Side-chain preferences of a nanobody against a HicB family antitoxin

The starting design was a nanobody modelled with its CDR2 and CDR3 loops lying across strands and helices of a type II toxin-antitoxin system HicB family antitoxin from Lactobacillaceae. However plausible, the structures and binding effects described here were all computed, not measured.

Target sequence: MKYLYYALFTENEQGQYEVEFPDFSPHVATFGNNMSDALKMARDALSGYLLVLEDPDDSLPPTTPPGKITIPQNSLLIPIEVDTTLAREREENILVKKR

Starting nanobody: QVQLVESGGGLVQAGGSLRLSCAASGFTSKIYADAWFRRAPGKEREFVAAIRYYNDNTYYTDSVKGRFTISRDHAKNTVSLQMNSLRPEDTAVYYCARTDAFSFHPRPDYYHYWGQGTRVTVSA

Predicted complex (target, then binder):
């Protein structure tokens, strides 16, 4: 399935981008040493968390509309789209190839 | 309650290696991540490396990439930090930390459990 959730990206004093997802706070947070890295980490964290949740129930929170999200000073609101069908296939292939 | 205990610190010459270990006990969650932080004299704690319980995904601060390796031994309930090619600037107290969140974060206040710390001194 495809999901889209908005992430808040905040640059810290070391130039890293701290990432959190308001719809999953405080359970899904990550960061990257630059914007490109933080985007990869955001997709990885979101897809992994959704894979853990998808099997047990269908109680995922609805995506909060971007106009309803409070954006802190020095934060960016970035849409993160993931496909759990593709992510599940990749995760299963990696686990099989690991001992 | 979860308890984290670090070991493996010591004095080492530049270019040398150390392996830090973090023993975890008393936890029941399957959603968590572990990280190593370090605090050099006169500085705040900084993120070093992390490992997520789900799929053992890892992340490193740039200054340690290629030199440090974080790993998990699921059978022994331990997280290790293999530190190679050590430099004097790696001198710090190293802390093991755990968050009940799915993934890791650079801020120390994201982590709910902390070990006591183990000292690493790298002489020139």
């Amino acid at each position: 399935m495809k999901y889209l959730y908005y992430a808040l990206f905040t640059e810290n004093e070391q130039g890293q981008y701290e990432v959190e997802f308001p719809d999953f706070s405080p359970h899904v947070a990550t960061f990257g040493n630059n914007m490109s890295d933080a985007l990869k980490m955001a997709r990885d964290a979101l897809s992994g968390y959704l894979l853990v949740l998808e099997d047990p129930d269908d109680s995922l929170p609805p995506t909060t509309p971007p106009g309803k999200i409070t954006i802190p000073q020095n934060s960016l609101l970035i849409p993160i789209e993931v496909d759990t069908t593709l992510a599940r296939e990749r995760e299963e292939n990696i686990l099989v190839k690991k001992r | 309650q979860v308890q984290l205990v670090e070991s493996g610190g010591g004095l080492v010459q530049a270019g040398g290696s150390l392996r830090l270990s973090c023993a975890a006990s008393g936890f029941t969650s399957k959603i968590y991540a572990d990280a190593w932080f370090r605090r050099a004299p006169g500085k705040e704690r900084e993120f070093v490396a992390a490992i997520r319980y789900y799929n053992d995904n890892t992340y490193y601060t740039d200054s340690v990439k290629g030199r440090f390796t974080i790993s998990r031994d699921h059978a022994k309930n331990t997280v290790s930090l293999q530190m190679n090619s050590l430099r004097p600037e790696d001198t710090a107290v190293y802390y093991c930390a755990r968050t009940d969140a799915f993934s890791f974060h650079p801020r120390p206040d994201y982590y709910h459990y902390w070990g006591q710390g183990t000292r690493v001194t790298v002489s020139a």

With each chain numbered sequentially, the binder's Phe102 rested on the target helix bearing Ala45, Gly48 and Tyr49, and its Arg52 formed a salt bridge with target Asp44. Binder residues Phe47, Tyr59, Phe104 and Pro106 gathered around target Phe31. Each trial made swaps in the best binder so far, called the reference, and was judged against it.

The first trial changed asparagine 55, hydrogen-bonded to target Glu91, to tyrosine. The prediction came out about level. The ring lay against target Leu51, Glu91 and Leu95, perhaps repaying the lost bond with packing.

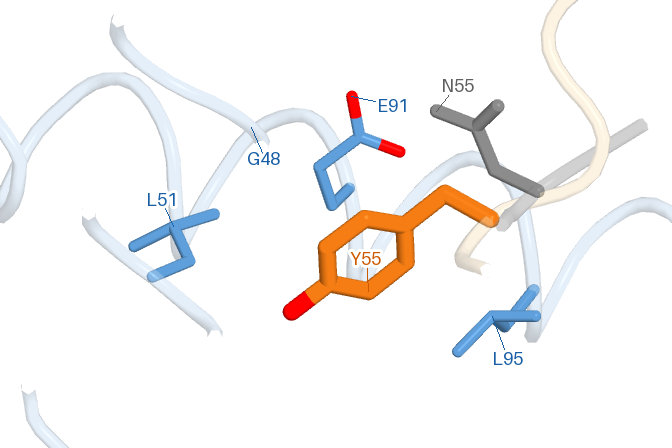
Asparagine 55 (gray) to tyrosine (orange), with target Leu51, Glu91 and Leu95 (blue). Here and below, any dashes link polar atoms that lie close in one sampled model; the text goes by what most predictions agree on, which may be fewer bonds.

Asparagine 57, hydrogen-bonded to target Asp44, was next changed to histidine. This design roughly tied with the reference. Histidine also bonded to Asp44, apparently filling the same role.

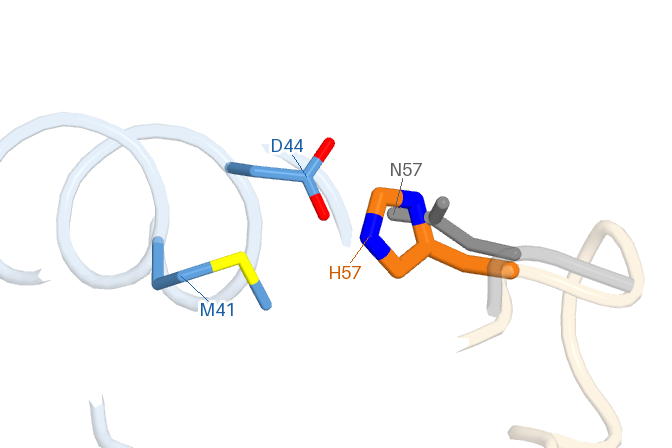
Asparagine 57 to histidine, with target Met41 and Asp44.

Swapping tyrosine 59 to phenylalanine altered a residue that touched target Phe31 and Met41 and hydrogen-bonded to Asn33 and Asp37. The prediction hardly moved. The ring stayed packed without those bonds, suggesting that the hydroxyl added little.

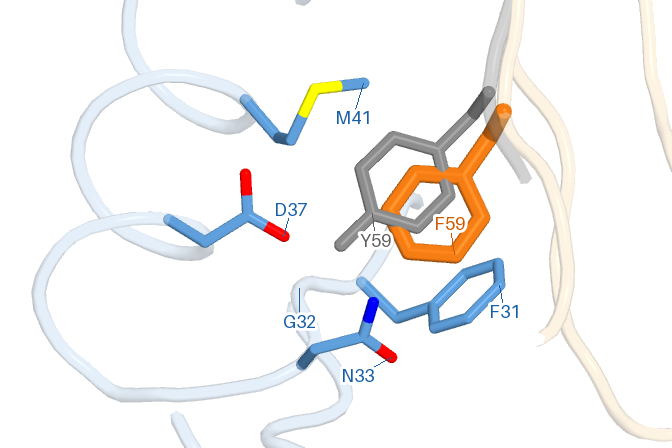
Tyrosine 59 to phenylalanine, with target Phe31, Asn33 and Asp37.

Histidine 105, lying against target Glu18 and Ala29, was changed to isoleucine. Neither design came out clearly ahead. Isoleucine kept only the Ala29 contact, so histidine's packing on Glu18 seemed dispensable.

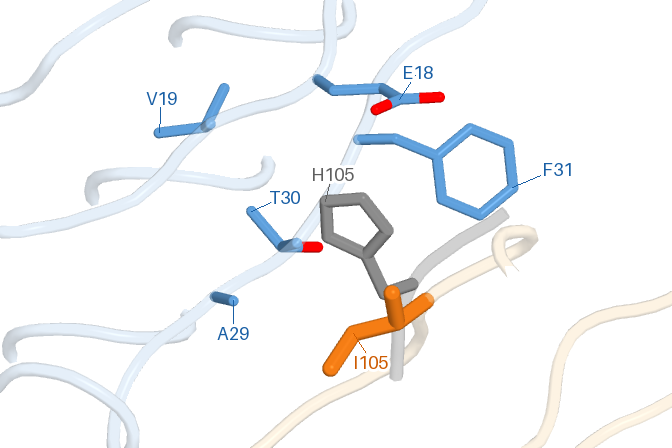
Histidine 105 to isoleucine, with target Glu18 and Ala29.

The next trial combined asparagine 57 to arginine, at target Asp44, with phenylalanine 104 to glycine, removing a ring from target Phe31 and Met41. The pair came out far ahead in the prediction and became the reference. Arginine formed a salt bridge with Asp44, while glycine only grazed the target strand. The binder's Ser103 and His105 now reached target Thr30, although its Tyr59 lost hydrogen bonds. Charge pairing, a closer-fitting loop, or both could have been responsible.

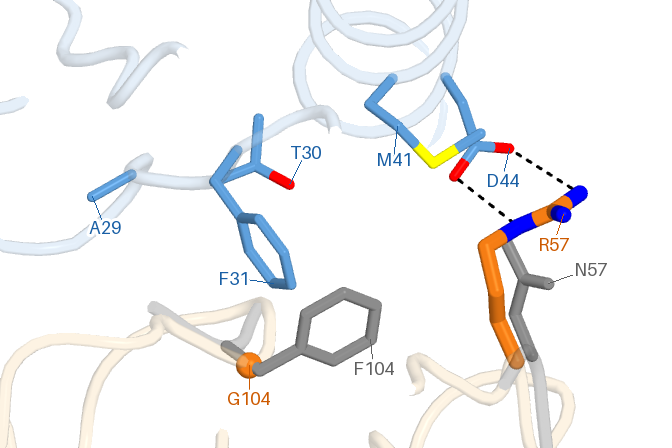
Asparagine 57 to arginine and phenylalanine 104 to glycine, with target Phe31, Met41 and Asp44.

Arginine 57 to isoleucine was then tried with arginine 107 to valine, replacing the partners of target Asp44 and Glu18, respectively. The result fell far behind in the prediction. Both shorter side chains scarcely reached those acids, which probably favored long, positively charged neighbors, though the cost could not be divided between the swaps.

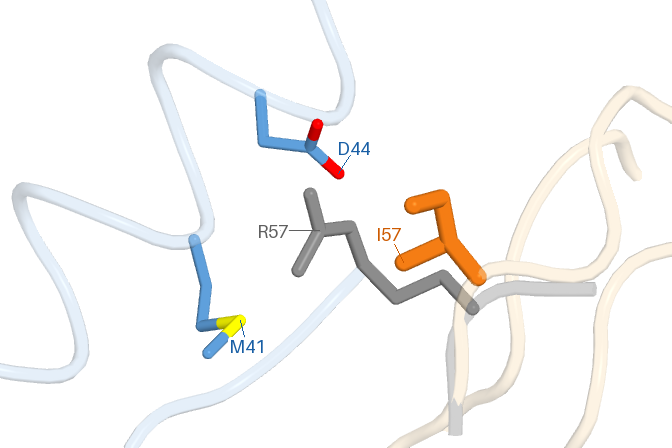
Arginine 57 to isoleucine, with target Met41 and Asp44.

Tyrosine 54 to threonine was paired with aspartate 56 to alanine. The tyrosine had touched target Gly48, Val52 and Glu91, whereas the aspartate had no lasting partner. This design came out behind. Threonine merely brushed Val52, and the binder's Ile31 also lost hold of that residue. Reduced helix coverage was a likely cause, although position 56 may have mattered indirectly.

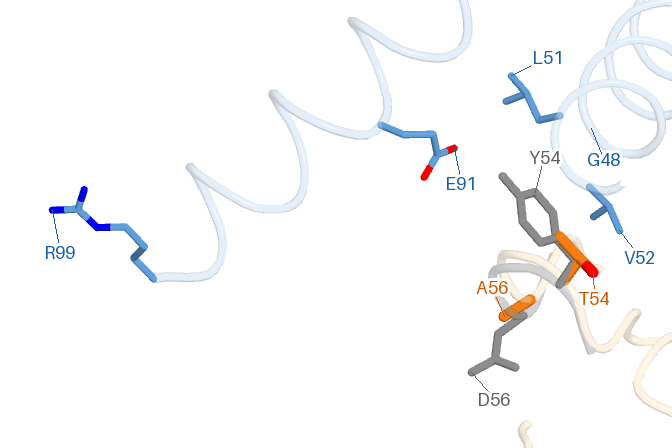
Tyrosine 54 to threonine and aspartate 56 to alanine, with target Gly48, Val52 and Glu91.

Phenylalanine 102, seated on target Ala45, Gly48 and Tyr49, was swapped to asparagine. The prediction put it behind the reference. Asparagine kept a backbone bond to target His27, touched Tyr49 and bonded to the Ala45 backbone, but a small amide evidently could not replace broad hydrophobic packing.

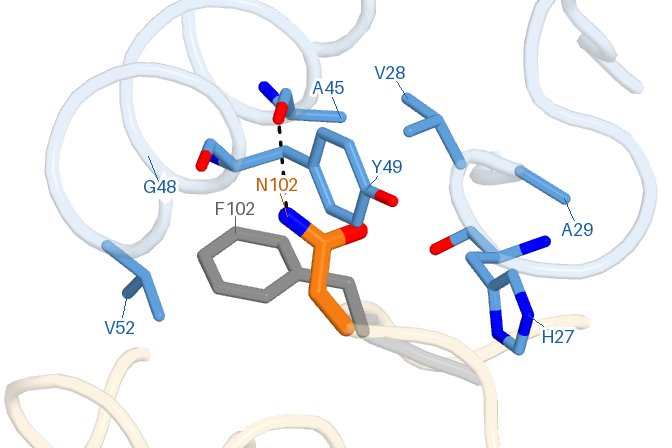
Phenylalanine 102 to asparagine, with target Ala45, Gly48 and Tyr49.

Another trial changed asparagine 55, bonded to target Glu91, to aspartate, and glycine 104, skimming target Ala29 through Phe31, to phenylalanine. Together they came out behind. Aspartate lost the bond and sat near the like-charged target Asp44. The restored ring met target Phe31 and Met41, while the binder's Ser103 left target Thr30. Repulsion and loop crowding were both plausible causes.

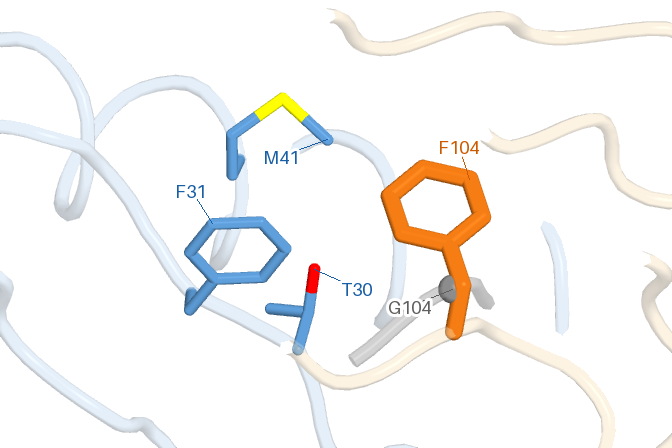
Glycine 104 to phenylalanine, with target Thr30, Phe31 and Met41.

In CDR1, isoleucine 31, resting on target Tyr49 and Val52, was changed to arginine. The outcome was essentially even. Arginine made only glancing contact there, implying that this packing contributed little.

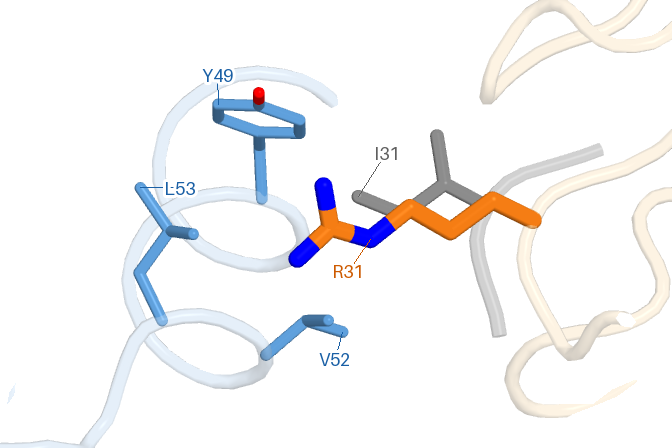
Isoleucine 31 to arginine, with target Tyr49, Val52 and Leu53.

Serine 103, which touched target Thr30, was swapped to glycine. This came out ahead in the prediction and was carried forward. Glycine itself barely met target Ala29, but the binder's Arg57, Tyr59 and Phe102 gained contacts with target Met41, Thr30 and Val28, respectively. A more flexible backbone may have let the surrounding interface settle.

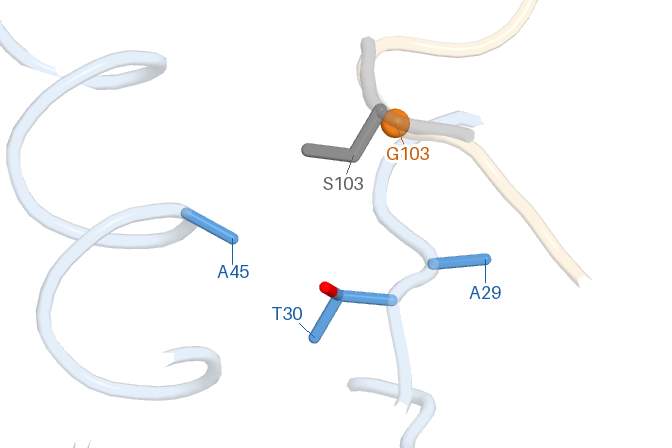
Serine 103 to glycine, with target Ala29, Thr30 and Ala45.

Histidine 105 to valine was combined with histidine 112 to aspartate. The former histidine lay on target Glu18, and the latter had no steady contact. The design finished about level with the reference. Valine packed against target Ala29 instead, a gain possibly offset by contacts lost at binder Ala101 and Phe102.

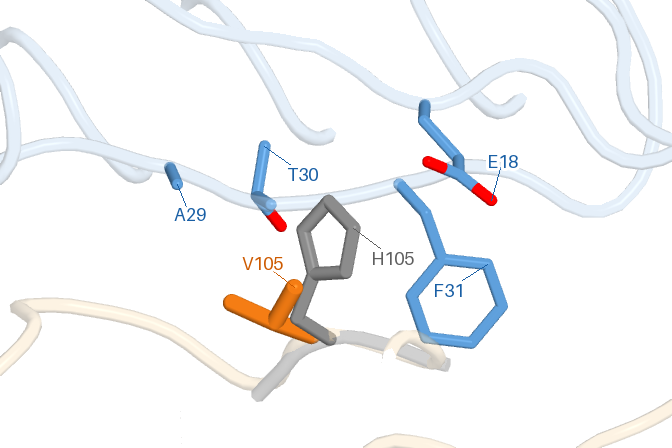
Histidine 105 to valine, with target Glu18 and Ala29.

Phenylalanine 102, now covering target Val28, Ala45, Gly48 and Tyr49, was changed to isoleucine. It came out far behind in the prediction. Isoleucine kept the other contacts but missed Tyr49, suggesting that the site needed the ring's reach and flatness as well as hydrophobicity.

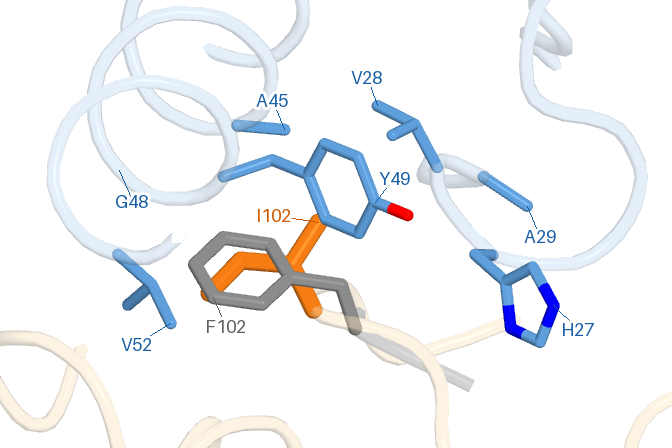
Phenylalanine 102 to isoleucine, with target Val28, Ala45 and Tyr49.

Histidine 105, still against target Glu18, was then swapped to threonine, and proline 108, without a steady partner, to alanine. The prediction placed this pair ahead, making it the reference. Threonine sat on target Ala29. Elsewhere, binder Arg107 gained a salt bridge to target Glu20, binder Thr61 bonded to target Gln16, and binder Tyr110 met target Pro26, while some other contacts lapsed. The smaller side chain or release of proline's constraint may have repositioned the loop.

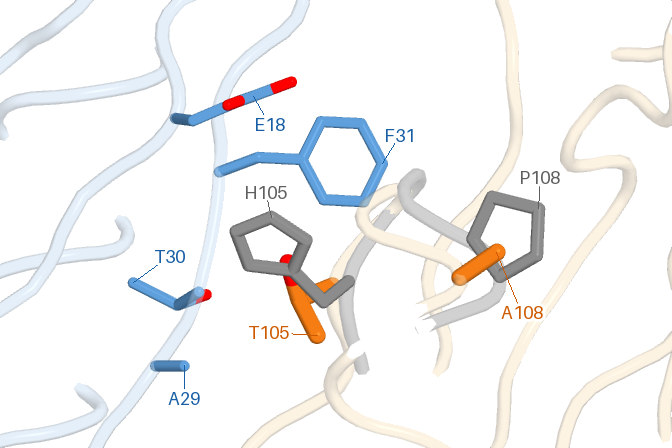
Histidine 105 to threonine and proline 108 to alanine, with target Glu18 and Ala29.

Phenylalanine 102 to tyrosine added a hydroxyl to a ring whose contacts now extended from target Val28 across the helix to Val52. The variant came out behind. Tyrosine held target Ala45, Gly48 and Tyr49 but lost both valines and a backbone bond to Ala29, probably because the hydroxyl fitted this largely nonpolar site poorly.

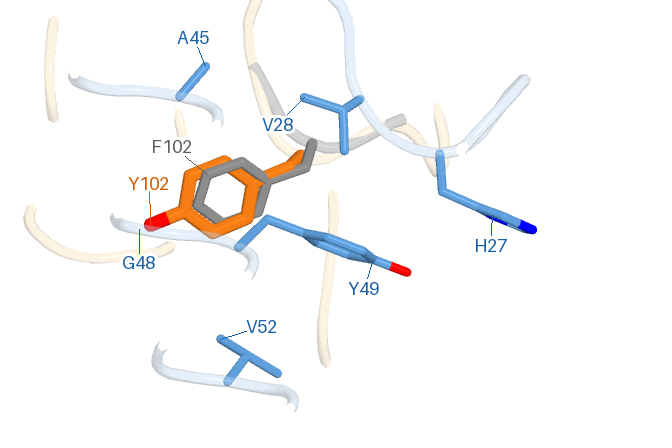
Phenylalanine 102 to tyrosine, with target Val28, Tyr49 and Val52.

Threonine 105, on target Ala29, was changed to asparagine. In the prediction this landed far behind. Asparagine only skimmed the strand, and the binder's Arg107 and Tyr110 lost their bonds to target Glu20. Threonine had apparently helped to position the residues following it.

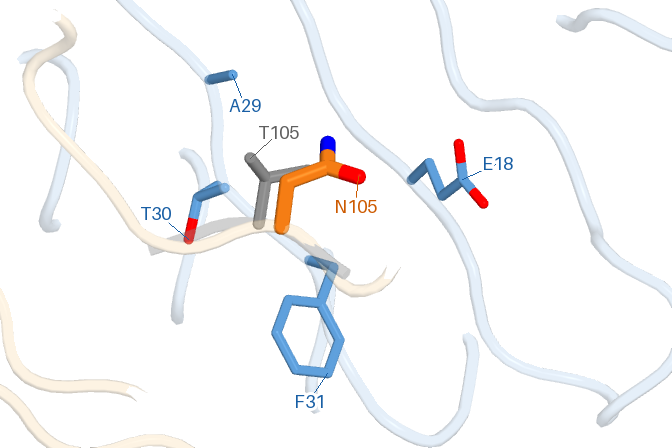
Threonine 105 to asparagine, with target Glu18, Ala29 and Phe31.

Tyrosine 54 to phenylalanine came next, together with glycine 104 to tyrosine. Tyr54 had touched target Val52 and bonded to Glu91, while Gly104 had grazed the strand. The combination came out far behind. Phe54 retained only Val52. Tyr104 packed against target Phe31 and Met41, but binder framework residues 60 to 62 lost contacts with target Asn33 and Gln16. Either the missing hydroxyl or the added bulk could have been costly.

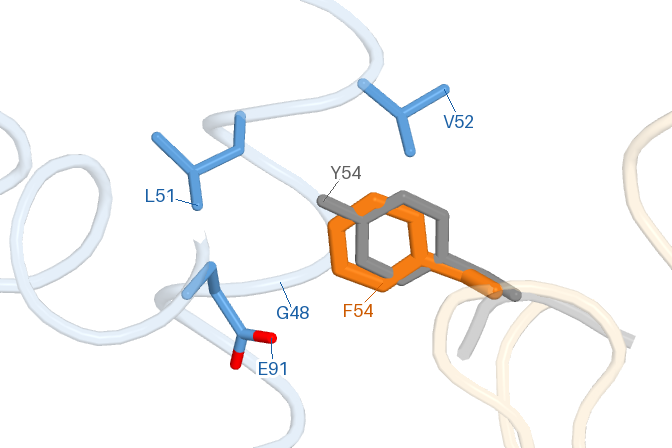
Tyrosine 54 to phenylalanine, with target Val52 and Glu91.

Threonine 105 to isoleucine again varied the residue resting on target Ala29. The prediction left it far behind the reference. Isoleucine still touched Ala29, but binder Phe102 lost target Val28 and binder Tyr110 lost target Pro26. Since other contacts were gained, this did not fully explain the large drop. Isoleucine had earlier matched histidine, so threonine's small, polar, branched shape may have suited the remodelled loop particularly well.

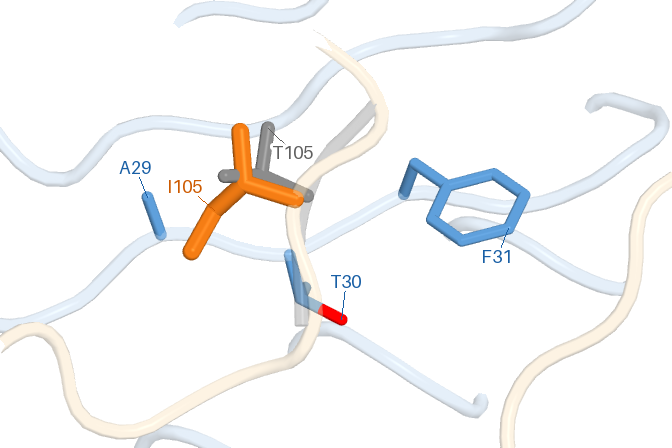
Threonine 105 to isoleucine, with target Ala29, Thr30 and Phe31.

Glycine 104, lightly touching the target strand, was changed to valine, and proline 106, on target Glu18 and Phe31, to methionine. This design came out far behind in the prediction. Valine made backbone bonds along the strand and methionine additionally reached target Gln16, yet binder residues 60 to 62 lost hydrogen bonds to target Asn33 and Gln16. Local gains may have come at the expense of the framework's fit.

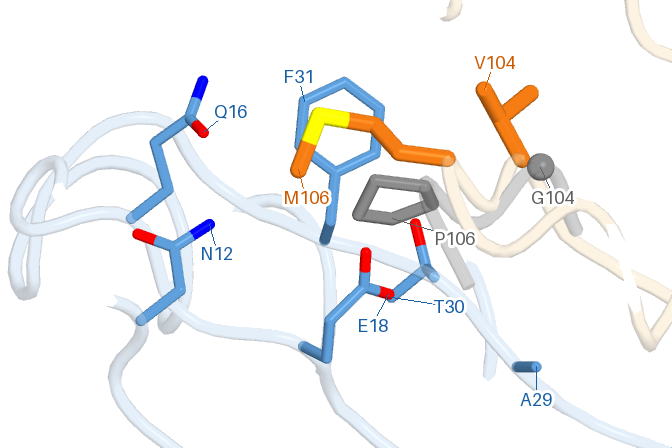
Glycine 104 to valine and proline 106 to methionine, with target Gln16, Glu18 and Phe31.

The best design overall carried asparagine 57 to arginine, serine 103 to glycine, phenylalanine 104 to glycine, histidine 105 to threonine and proline 108 to alanine. It came out far ahead of the start in the prediction, with a confidently modelled interface.

Final nanobody: QVQLVESGGGLVQAGGSLRLSCAASGFTSKIYADAWFRRAPGKEREFVAAIRYYNDRTYYTDSVKGRFTISRDHAKNTVSLQMNSLRPEDTAVYYCARTDAFGGTPRADYYHYWGQGTRVTVSA

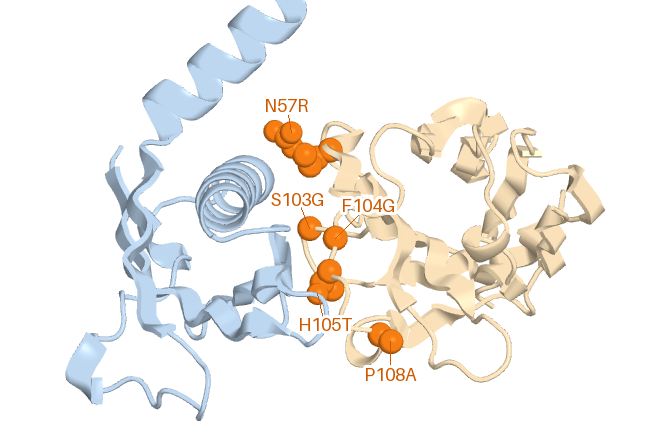
The final complex, with the target pale blue, the binder pale orange and side chains differing from the start as orange spheres.

Taken together, the predictions favored a binder with phenylalanine at 102 against the target's Val28 and helix face, arginines at 52 and 57 beside target Asp44, and another at 107 near target Glu18 and Glu20. The preferred loop had glycines at 103 and 104, followed by threonine on target Ala29 and proline on target Phe31. Tyrosine at binder position 54 covered target Val52, and the framework bonded to target Gln16 and Asn33. Binder positions 31 and 59 tolerated the swaps tried.

The predictions argued against asparagine, isoleucine or even tyrosine at binder position 102, and against replacing Thr105 with asparagine or isoleucine. Less certainly, because those swaps came in pairs, they also disfavored bulk at 104, a negative charge near target Asp44, and hydrophobic replacements for the arginines facing the target's acids.